# Mutating a minibinder against Yersinia DcrB

The target is the Yersinia inner membrane lipoprotein DcrB: MNKMTKLFAVGLLVSGLSACDVKNDNNVGQPLSLLDGNIALVLPAEFSDQSDKISNPASNKHVYATNNGEKAVVIILNDKNTEKLDVLAQRLIEQQKTRDANLQIVTNKSIEIDAKPLQQLDSIITSGGQKAYSSVVMGNVGNNSMTLQITLPAENQQQAQTEAESIISSLKLK

Starting binder: MDPLEFLTLAIFFALRAAAMGIPMPVDKALIDLKKYLEEHPGDDEELSDEELFEKFLEFVKSQ

In silico complex, binder last:
């Protein structure tokens, strides 16, 4: 297979120039708003909205990706979930571990955004010699459950983790 | 299907397809997997992951 390794072969550029510096990096960020403004976040400008391709306008799935398909951000909205967040994270670990015996857990932590408890699971997933950095943030927002997934190239774990945390830190929840 | 399992399968199918040289970025995998499961209800419960992936690829090629 002449081109099997090219799909995820990208070095991530994460600006070390003050990702927290409001005047510099947010020039190129794009805000998005879901659930009547109750969920907002900022994506790098390289992402484009793919949501119309996944479903009709009433879709509970919102998909953004880079043109080369190397990065994706997905938000799934469902009915409120009554499972405890640590149980959700463990279930996700089992689903990933069943499919990747060498699964690498990067972080599994409780976080709080705008007074709402969430769980974050970051992992490096390998299948067939191909790798991805996966960050999943889970929790309830109002009467809905939110599952946010960020998929990034895994060649530089620290850069992928930094980019995922930058997107997650931009979350605003009402 | 459980949203965590759906997202997990989409990533794994994207990676497996890429390992075979089949262009399958994660957003395409999400789109095609959702459509496949809508058109073939019950396959995710009846088939092994390996069988499901093979049927998924047949579905993608038929599009």
């Amino acid at each position: 297979m002449n081109k099997m390794t090219k799909l995820f072969a990208v070095g991530l550029l994460v600006s070390g120039l003050s990702a927290c510096d409001v005047k510099n990096d947010n020039n190129v960020g794009q805000p998005l708003s879901l659930l009547d403004g109750n969920i907002a976040l900022v994506l790098p400008a390289e992402f484009s909205d793919q949501s119309d391709k996944i479903s009709n306008p009433a879709s509970n799935k919102h998909v953004y990706a880079t043109n080369n398909g190397e990065k994706a951000v997905v938000i799934i909205l469902n009915d409120k979930n009554t499972e405890k967040l640590d149980v959700l994270a463990q279930r996700l670990i089992e689903q990933q571990k069943t499919r990747d015996a060498n699964l690498q857990i990067v972080t599994n932590k409780s976080i709080e955004i705008d007074a709402k408890p969430l769980q974050q699971l970051d992992s490096i997933i390998t299948s067939g010699g191909q790798k991805a950095y996966s960050s999943v943030v889970m929790g309830n927002v109002g009467n809905n459950s939110m599952t946010l997934q960020i998929t990034l190239p895994a060649e530089n774990q620290q850069q992928a983790q930094t980019e995922a945390e930058s997107i997650i830190s931009s979350l605003k929840l009402k | 299907m459980d949203p965590l399992e759906f997202l997990t399968l989409a990533i794994f199918f994207a990676l497996r397809a890429a390992a075979m040289g089949i262009p399958m970025p994660v957003d395409k995998a999400l789109i095609d997997l959702k459509k496949y499961l809508e058109e073939h209800p019950g396959d995710d419960e009846e088939l092994s992951d390996e069988e499901l992936f093979e049927k998924f690829l047949e579905f993608v090629k038929s599009q």

All structures and outcomes here are computed, and none is measured.

## 1. P3Q

The starting binder is our template. Its Pro3, in helix 1, rests against target Ile76. P3Q improves predicted target engagement and is carried forward. Gln3 keeps that contact, reaches target Thr147 and hydrogen-bonds to Asn78, while binder Phe6 also meets Ile76. The amide probably helps by offering a polar partner that proline cannot.

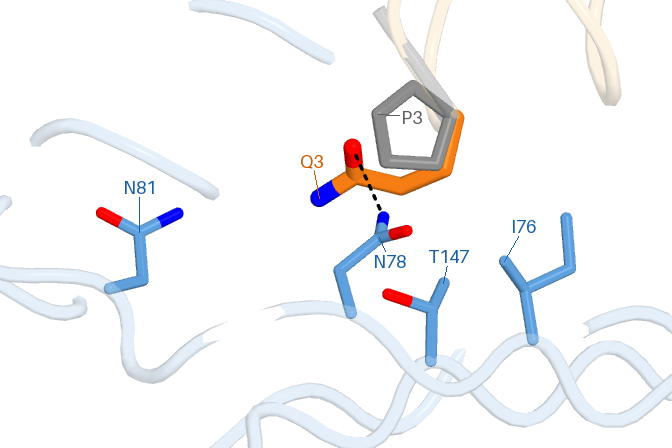
P3Q near target Ile76, Asn78 and Thr147, with the old side chain gray, the new one orange and target residues blue. Dashes in these pictures mark polar contacts in a single prediction; the description keeps to bonds found in a majority of the models.

## 2. L7Y

Leu7, in helix 1, lies on target strand residues Val74, Ile76 and Gln149. Introducing L7Y is predicted to lower binding sharply. Tyr7 loses Ile76, and binder Leu4 leaves target Leu88 and Arg91, suggesting that the ring is too bulky for the helix to seat properly.

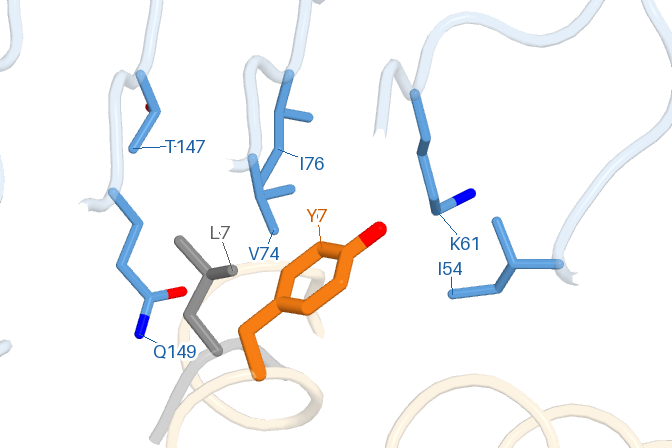
L7Y near target Val74, Ile76 and Gln149.

## 3. K34Y+E38L

In helix 2, Lys34 contacts target Ile54 and Lys61, while Glu38 grazes Asn56. In the model, K34Y+E38L seems to hurt binding badly. Tyr34 keeps only Lys61, Leu38 has no lasting partner, and the binder shifts. Neither mutation can be blamed separately.

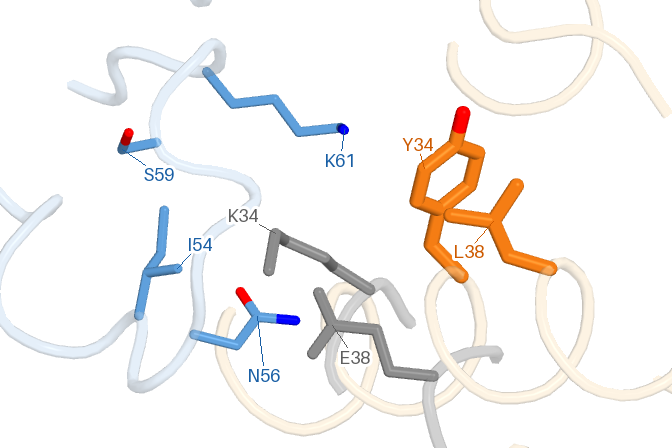
K34Y+E38L near target Ile54, Asn56 and Lys61.

## 4. L4T

Leu4, in helix 1, nestles among target Leu88, Arg91, Leu92 and Met138. For L4T, we expect much weaker binding than the template's. Thr4 trades those contacts for a hydrogen bond to target Gln95, and binder Asp2 loses its salt bridge to Arg91. Threonine is probably too short and polar for this largely hydrophobic patch.

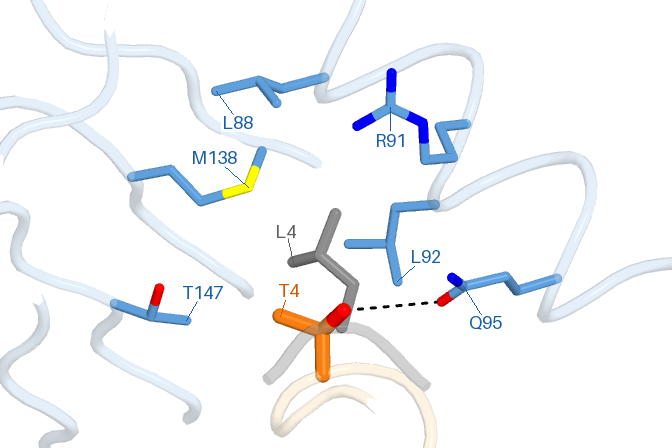
L4T near target Leu88, Leu92, Gln95 and Met138.

## 5. L15Y

Further along helix 1, Leu15 touches target Ile125 to Ser127 and Gln130 to Ala132. Against the template, L15Y ranks far lower for predicted binding. Tyr15 leaves the first stretch and meets target Thr151, while binder residues 3 and 4 lose contacts. The larger side chain may displace the helix.

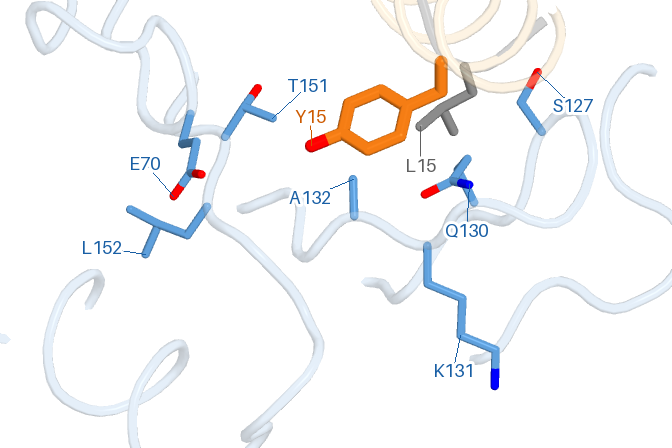
L15Y near target Ser127, Gln130, Ala132 and Thr151.

## 6. E38R

Binder Glu38 only brushes target Asn56. With E38R, predicted affinity is about maintained, and the template stays. Arg38 finds no stable contact, which may explain why reversing this peripheral charge matters little.

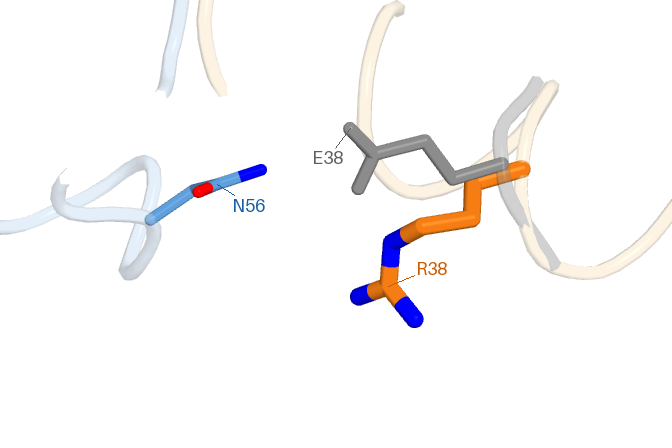
E38R beside target Asn56.

## 7. F12Q+K35W

Phe12, in helix 1, spans target Gln96, Arg99, Asp100, Ile125 and Ser127. Lys35, in helix 2, hydrogen-bonds to the backbone of target Lys53. F12Q+K35W greatly reduces predicted engagement. Gln12 retains only Arg99 and Ile125, and Trp35 exchanges the hydrogen bond for contact with target Ser55. Either change, or both, could be responsible.

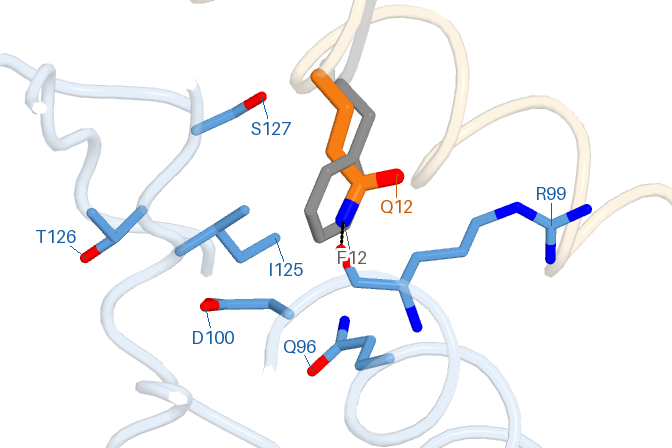
F12Q near target Gln96, Arg99 and Ile125.

## 8. L4I+I31Y

Binder Leu4 fills the patch around target Leu92, while Ile31, in helix 2, touches target Lys53 and Ile54. Introducing L4I+I31Y is expected to lower binding substantially. Ile4 holds only Leu92, Tyr31 keeps both neighbours, and binder Gln3 swaps its hydrogen bond from target Asn78 to Lys61. Branching near the backbone may suit position 4 poorly, although the tyrosine could also contribute.

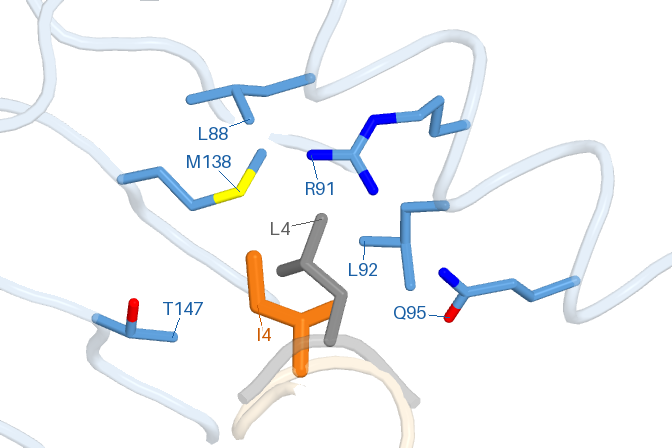
L4I near target Leu88, Leu92 and Met138.

## 9. I31T

Binder Ile31 leans on target Lys53 and Ile54. I31T appears to hurt modelled binding severely. Thr31 loses Ile54, and binder Val26 parts from target Thr151. A smaller, more polar side chain probably supports helix 2 less well.

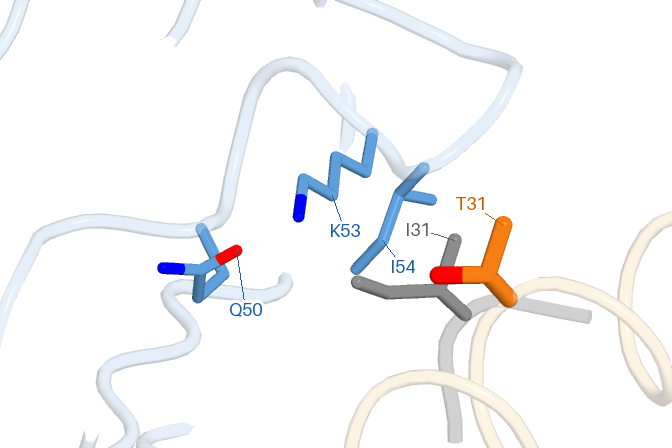
I31T near target Gln50, Lys53 and Ile54.

## 10. L4F+P25H

Binder Leu4 occupies its hydrophobic patch, and Pro25, in the loop before helix 2, touches target Gly69. For L4F+P25H, we expect binding on par with the template, which is retained. Phe4 keeps leucine's partners and adds target Thr147. His25 adds target Glu70 and a hydrogen bond to the Asn68 backbone. Contacts lost at binder positions 6, 11 and 12 may offset these gains.

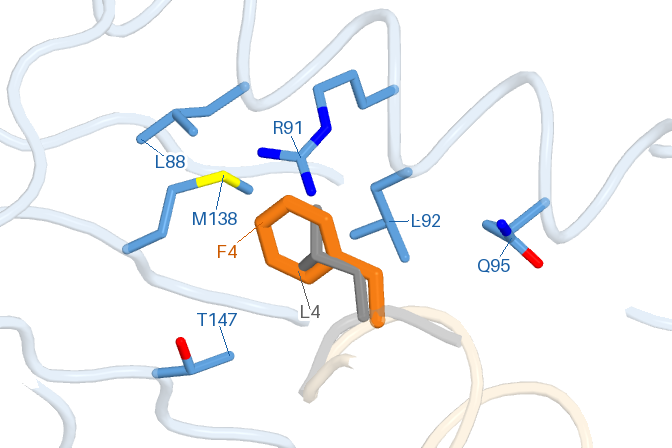
L4F near target Leu88, Met138 and Thr147.

## 11. E5Y

Glu5, in helix 1, contacts target Gln95 and forms a salt bridge with Arg99. E5Y ranks far below the template for predicted binding. The mutant cannot be placed reliably on the target, so its contacts are unknown. Losing the charge pair is a plausible cause.

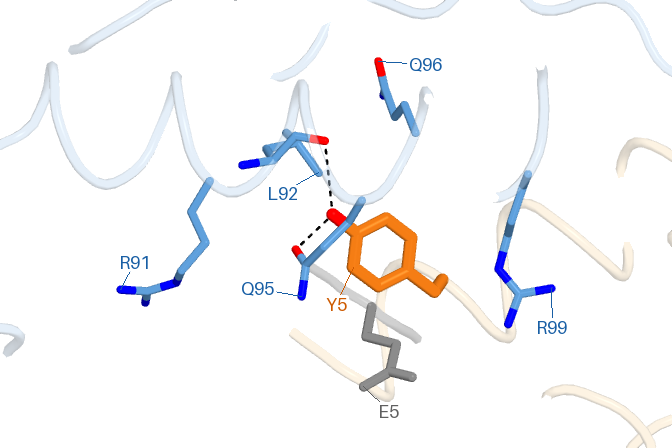
E5Y near target Gln95 and Arg99.

## 12. L4F

Binder Leu4, against target Leu88, Arg91, Leu92 and Met138, now becomes phenylalanine alone. L4F is predicted to leave binding essentially intact, and is not adopted. The ring again adds target Thr147, but binder Phe12 loses target Gln96, Asp100 and Ile125. The patch seems to accept extra hydrophobic bulk without rewarding it.

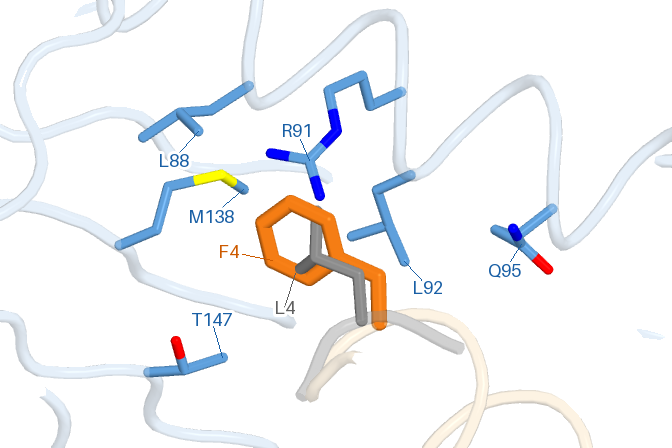
L4F near target Arg91, Leu92 and Thr147.

## 13. I11S

Ile11, midway along helix 1, sits against target Ile125 and Gln149. In the prediction, I11S seems very damaging to binding. No dependable bound arrangement emerges, so contacts cannot explain the result. Serine may be too small to fill this central site.

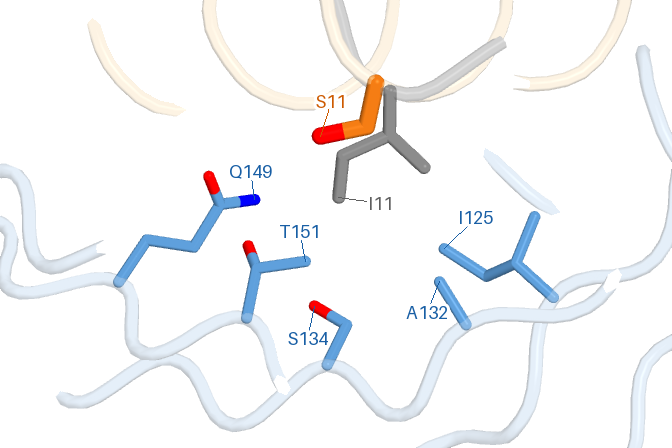
I11S overlaid on the template's pose, near target Ile125 and Gln149.

## 14. I11T+K34D

Binder Ile11 touches target Ile125 and Gln149, while binder Lys34 lies against target Ile54 and the like-charged Lys61. With I11T+K34D, predicted affinity improves, and both mutations join P3Q in the template. Thr11 hydrogen-bonds to Gln149, and Asp34 keeps its neighbours while forming a salt bridge with Lys61. Threonine preserves the branching that serine lacks, and aspartate probably turns repulsion into attraction. Their separate contributions are unknown.

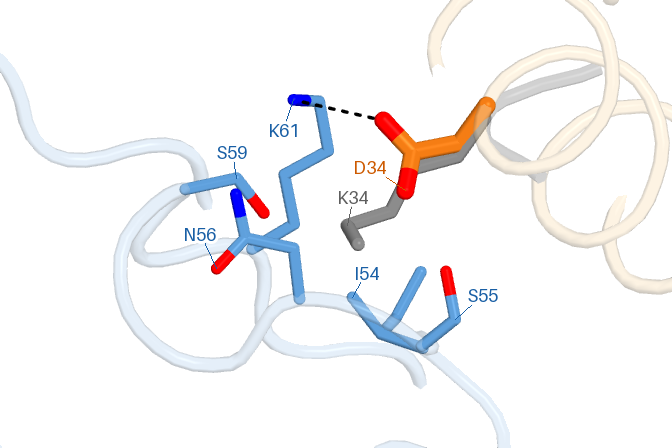
K34D near target Ile54 and Lys61.

## 15. L7Q+L9W

In the new template's helix 1, Leu7 contacts target Val74, Ile76, Thr147 and Gln149, and Leu9 touches Arg99. L7Q+L9W strongly reduces predicted engagement. Gln7 hydrogen-bonds to Gln149 but loses Val74, while Trp9 stays on Arg99. The new bond may not repay the cost of burying an amide, though tryptophan's bulk could matter too.

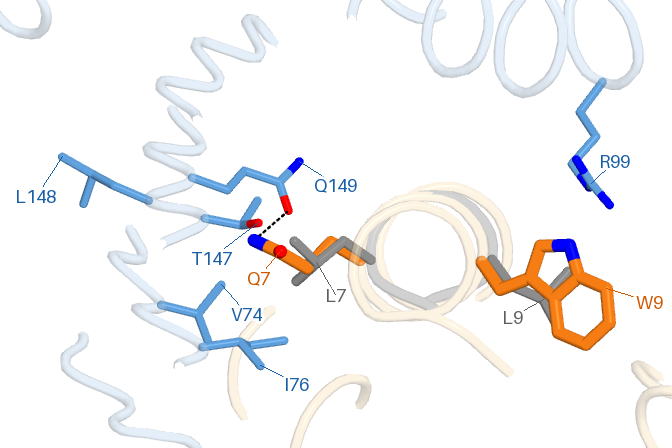
L7Q+L9W near target Val74, Arg99 and Gln149.

## 16. D2E+L7I

Asp2, just before helix 1, pairs with target Arg91, and binder Leu7 covers the strands around target Val74 and Ile76. Introducing D2E+L7I is predicted to leave binding about level, so the template stands. Glu2 preserves the salt bridge, while Ile7 now touches target Val136 and Gln149. Conserving charge at one site and hydrophobicity at the other apparently suffices.

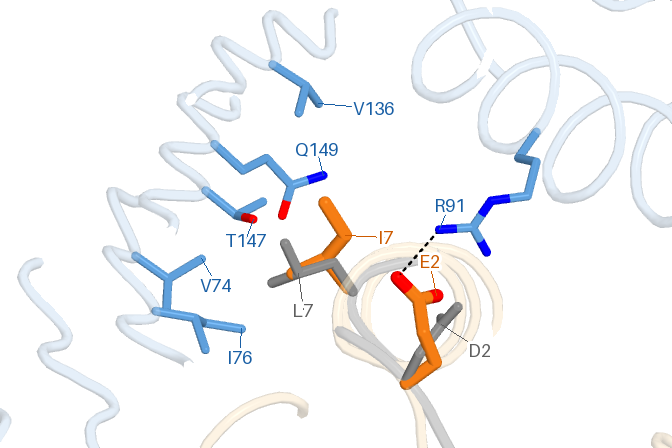
D2E+L7I near target Arg91, Val136 and Gln149.

## 17. F12N

Binder Phe12 reaches from target Gln96, Arg99 and Asp100 across to Ile125 and Ser127. F12N looks neutral for predicted binding and is not kept. Asn12 contacts only Arg99, but hydrogen-bonds to its backbone, which may compensate for the lost aromatic surface.

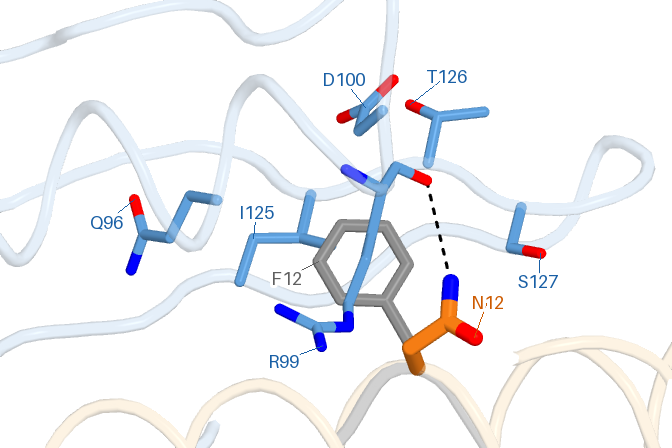
F12N near target Arg99, Asp100 and Ile125.

## 18. F12N+V26H

The same change to binder Phe12, beside target Arg99, accompanies one at Val26, which touches target Ala72 and Thr151 from helix 2. For F12N+V26H, we expect binding similar to that of the template, which remains. Asn12 merely skims target Arg99 and Ser127. His26 keeps Thr151, and its backbone hydrogen-bonds to that of target Gly69. New contacts from binder Thr11 and Leu15 may help balance the losses.

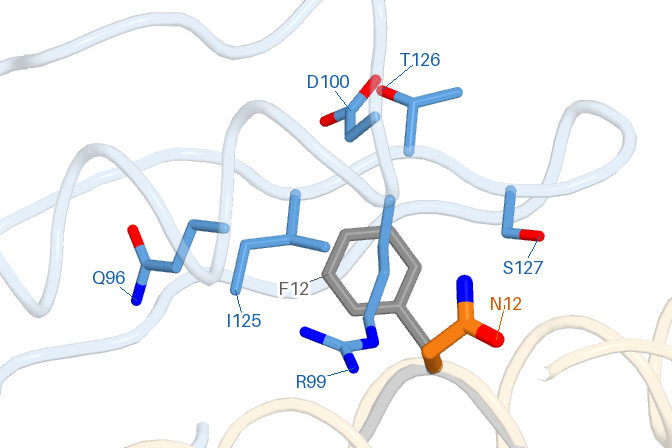
F12N near target Arg99 and Ser127.

## 19. F6H+V26I

Phe6, in helix 1, meets target Lys61 and Ile76, and binder Val26 meets target Ala72 and Thr151. F6H+V26I ranks about equal to the template for predicted binding and does not replace it. His6 makes no persistent contact, while Ile26 keeps valine's partners. Phe6 may contribute little, or a new hydrogen bond from binder Thr8 to target Gln95 may compensate.

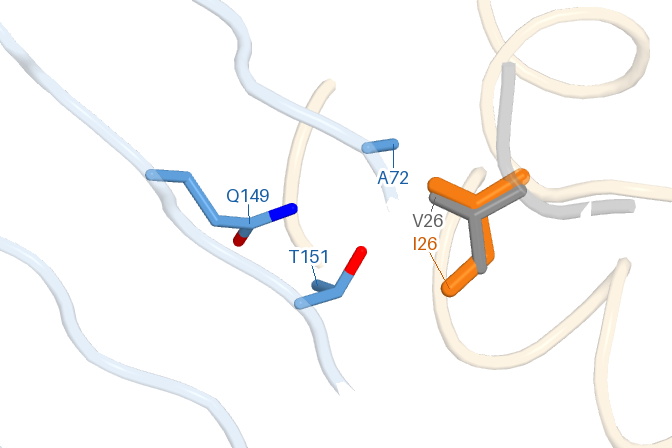
V26I near target Ala72 and Thr151.

## What DcrB wants from a binder

The best design is P3Q+I11T+K34D, with a confidently modelled interface and far better predicted binding than the start: MDQLEFLTLATFFALRAAAMGIPMPVDKALIDLDKYLEEHPGDDEELSDEELFEKFLEFVKSQ

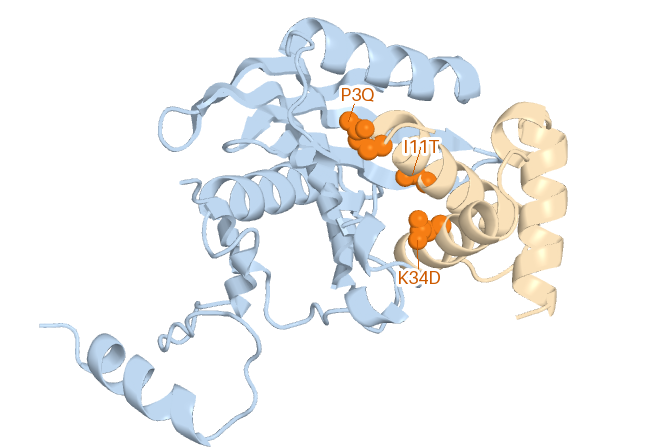
The final complex, with the target pale blue, the binder pale orange and the P3Q+I11T+K34D side chains as orange spheres.

The predictions favor a hydrophobic face on helix 1. Position 4 suits leucine or phenylalanine against target Leu88, Leu92 and Met138. Position 7 suits leucine, or isoleucine as tested alongside D2E, and position 15 prefers leucine to tyrosine. Ile31 adds support from helix 2.

Around this face, they favor matched polar partners: binder Gln3 for target Asn78, and acidic residues at binder positions 2 and 5 for target Arg91 and Arg99. Binder Thr11 and Asp34, facing target Gln149 and Lys61, are favored as a pair. Binder positions 6, 25, 26 and 38 appear more permissive, and position 12 tolerates asparagine.

The predictions argue against tyrosine at binder positions 5, 7 and 15, threonine at 4 and 31, and serine at 11. Overall, they favor adding polar bonds only where the hydrophobic fit largely survives.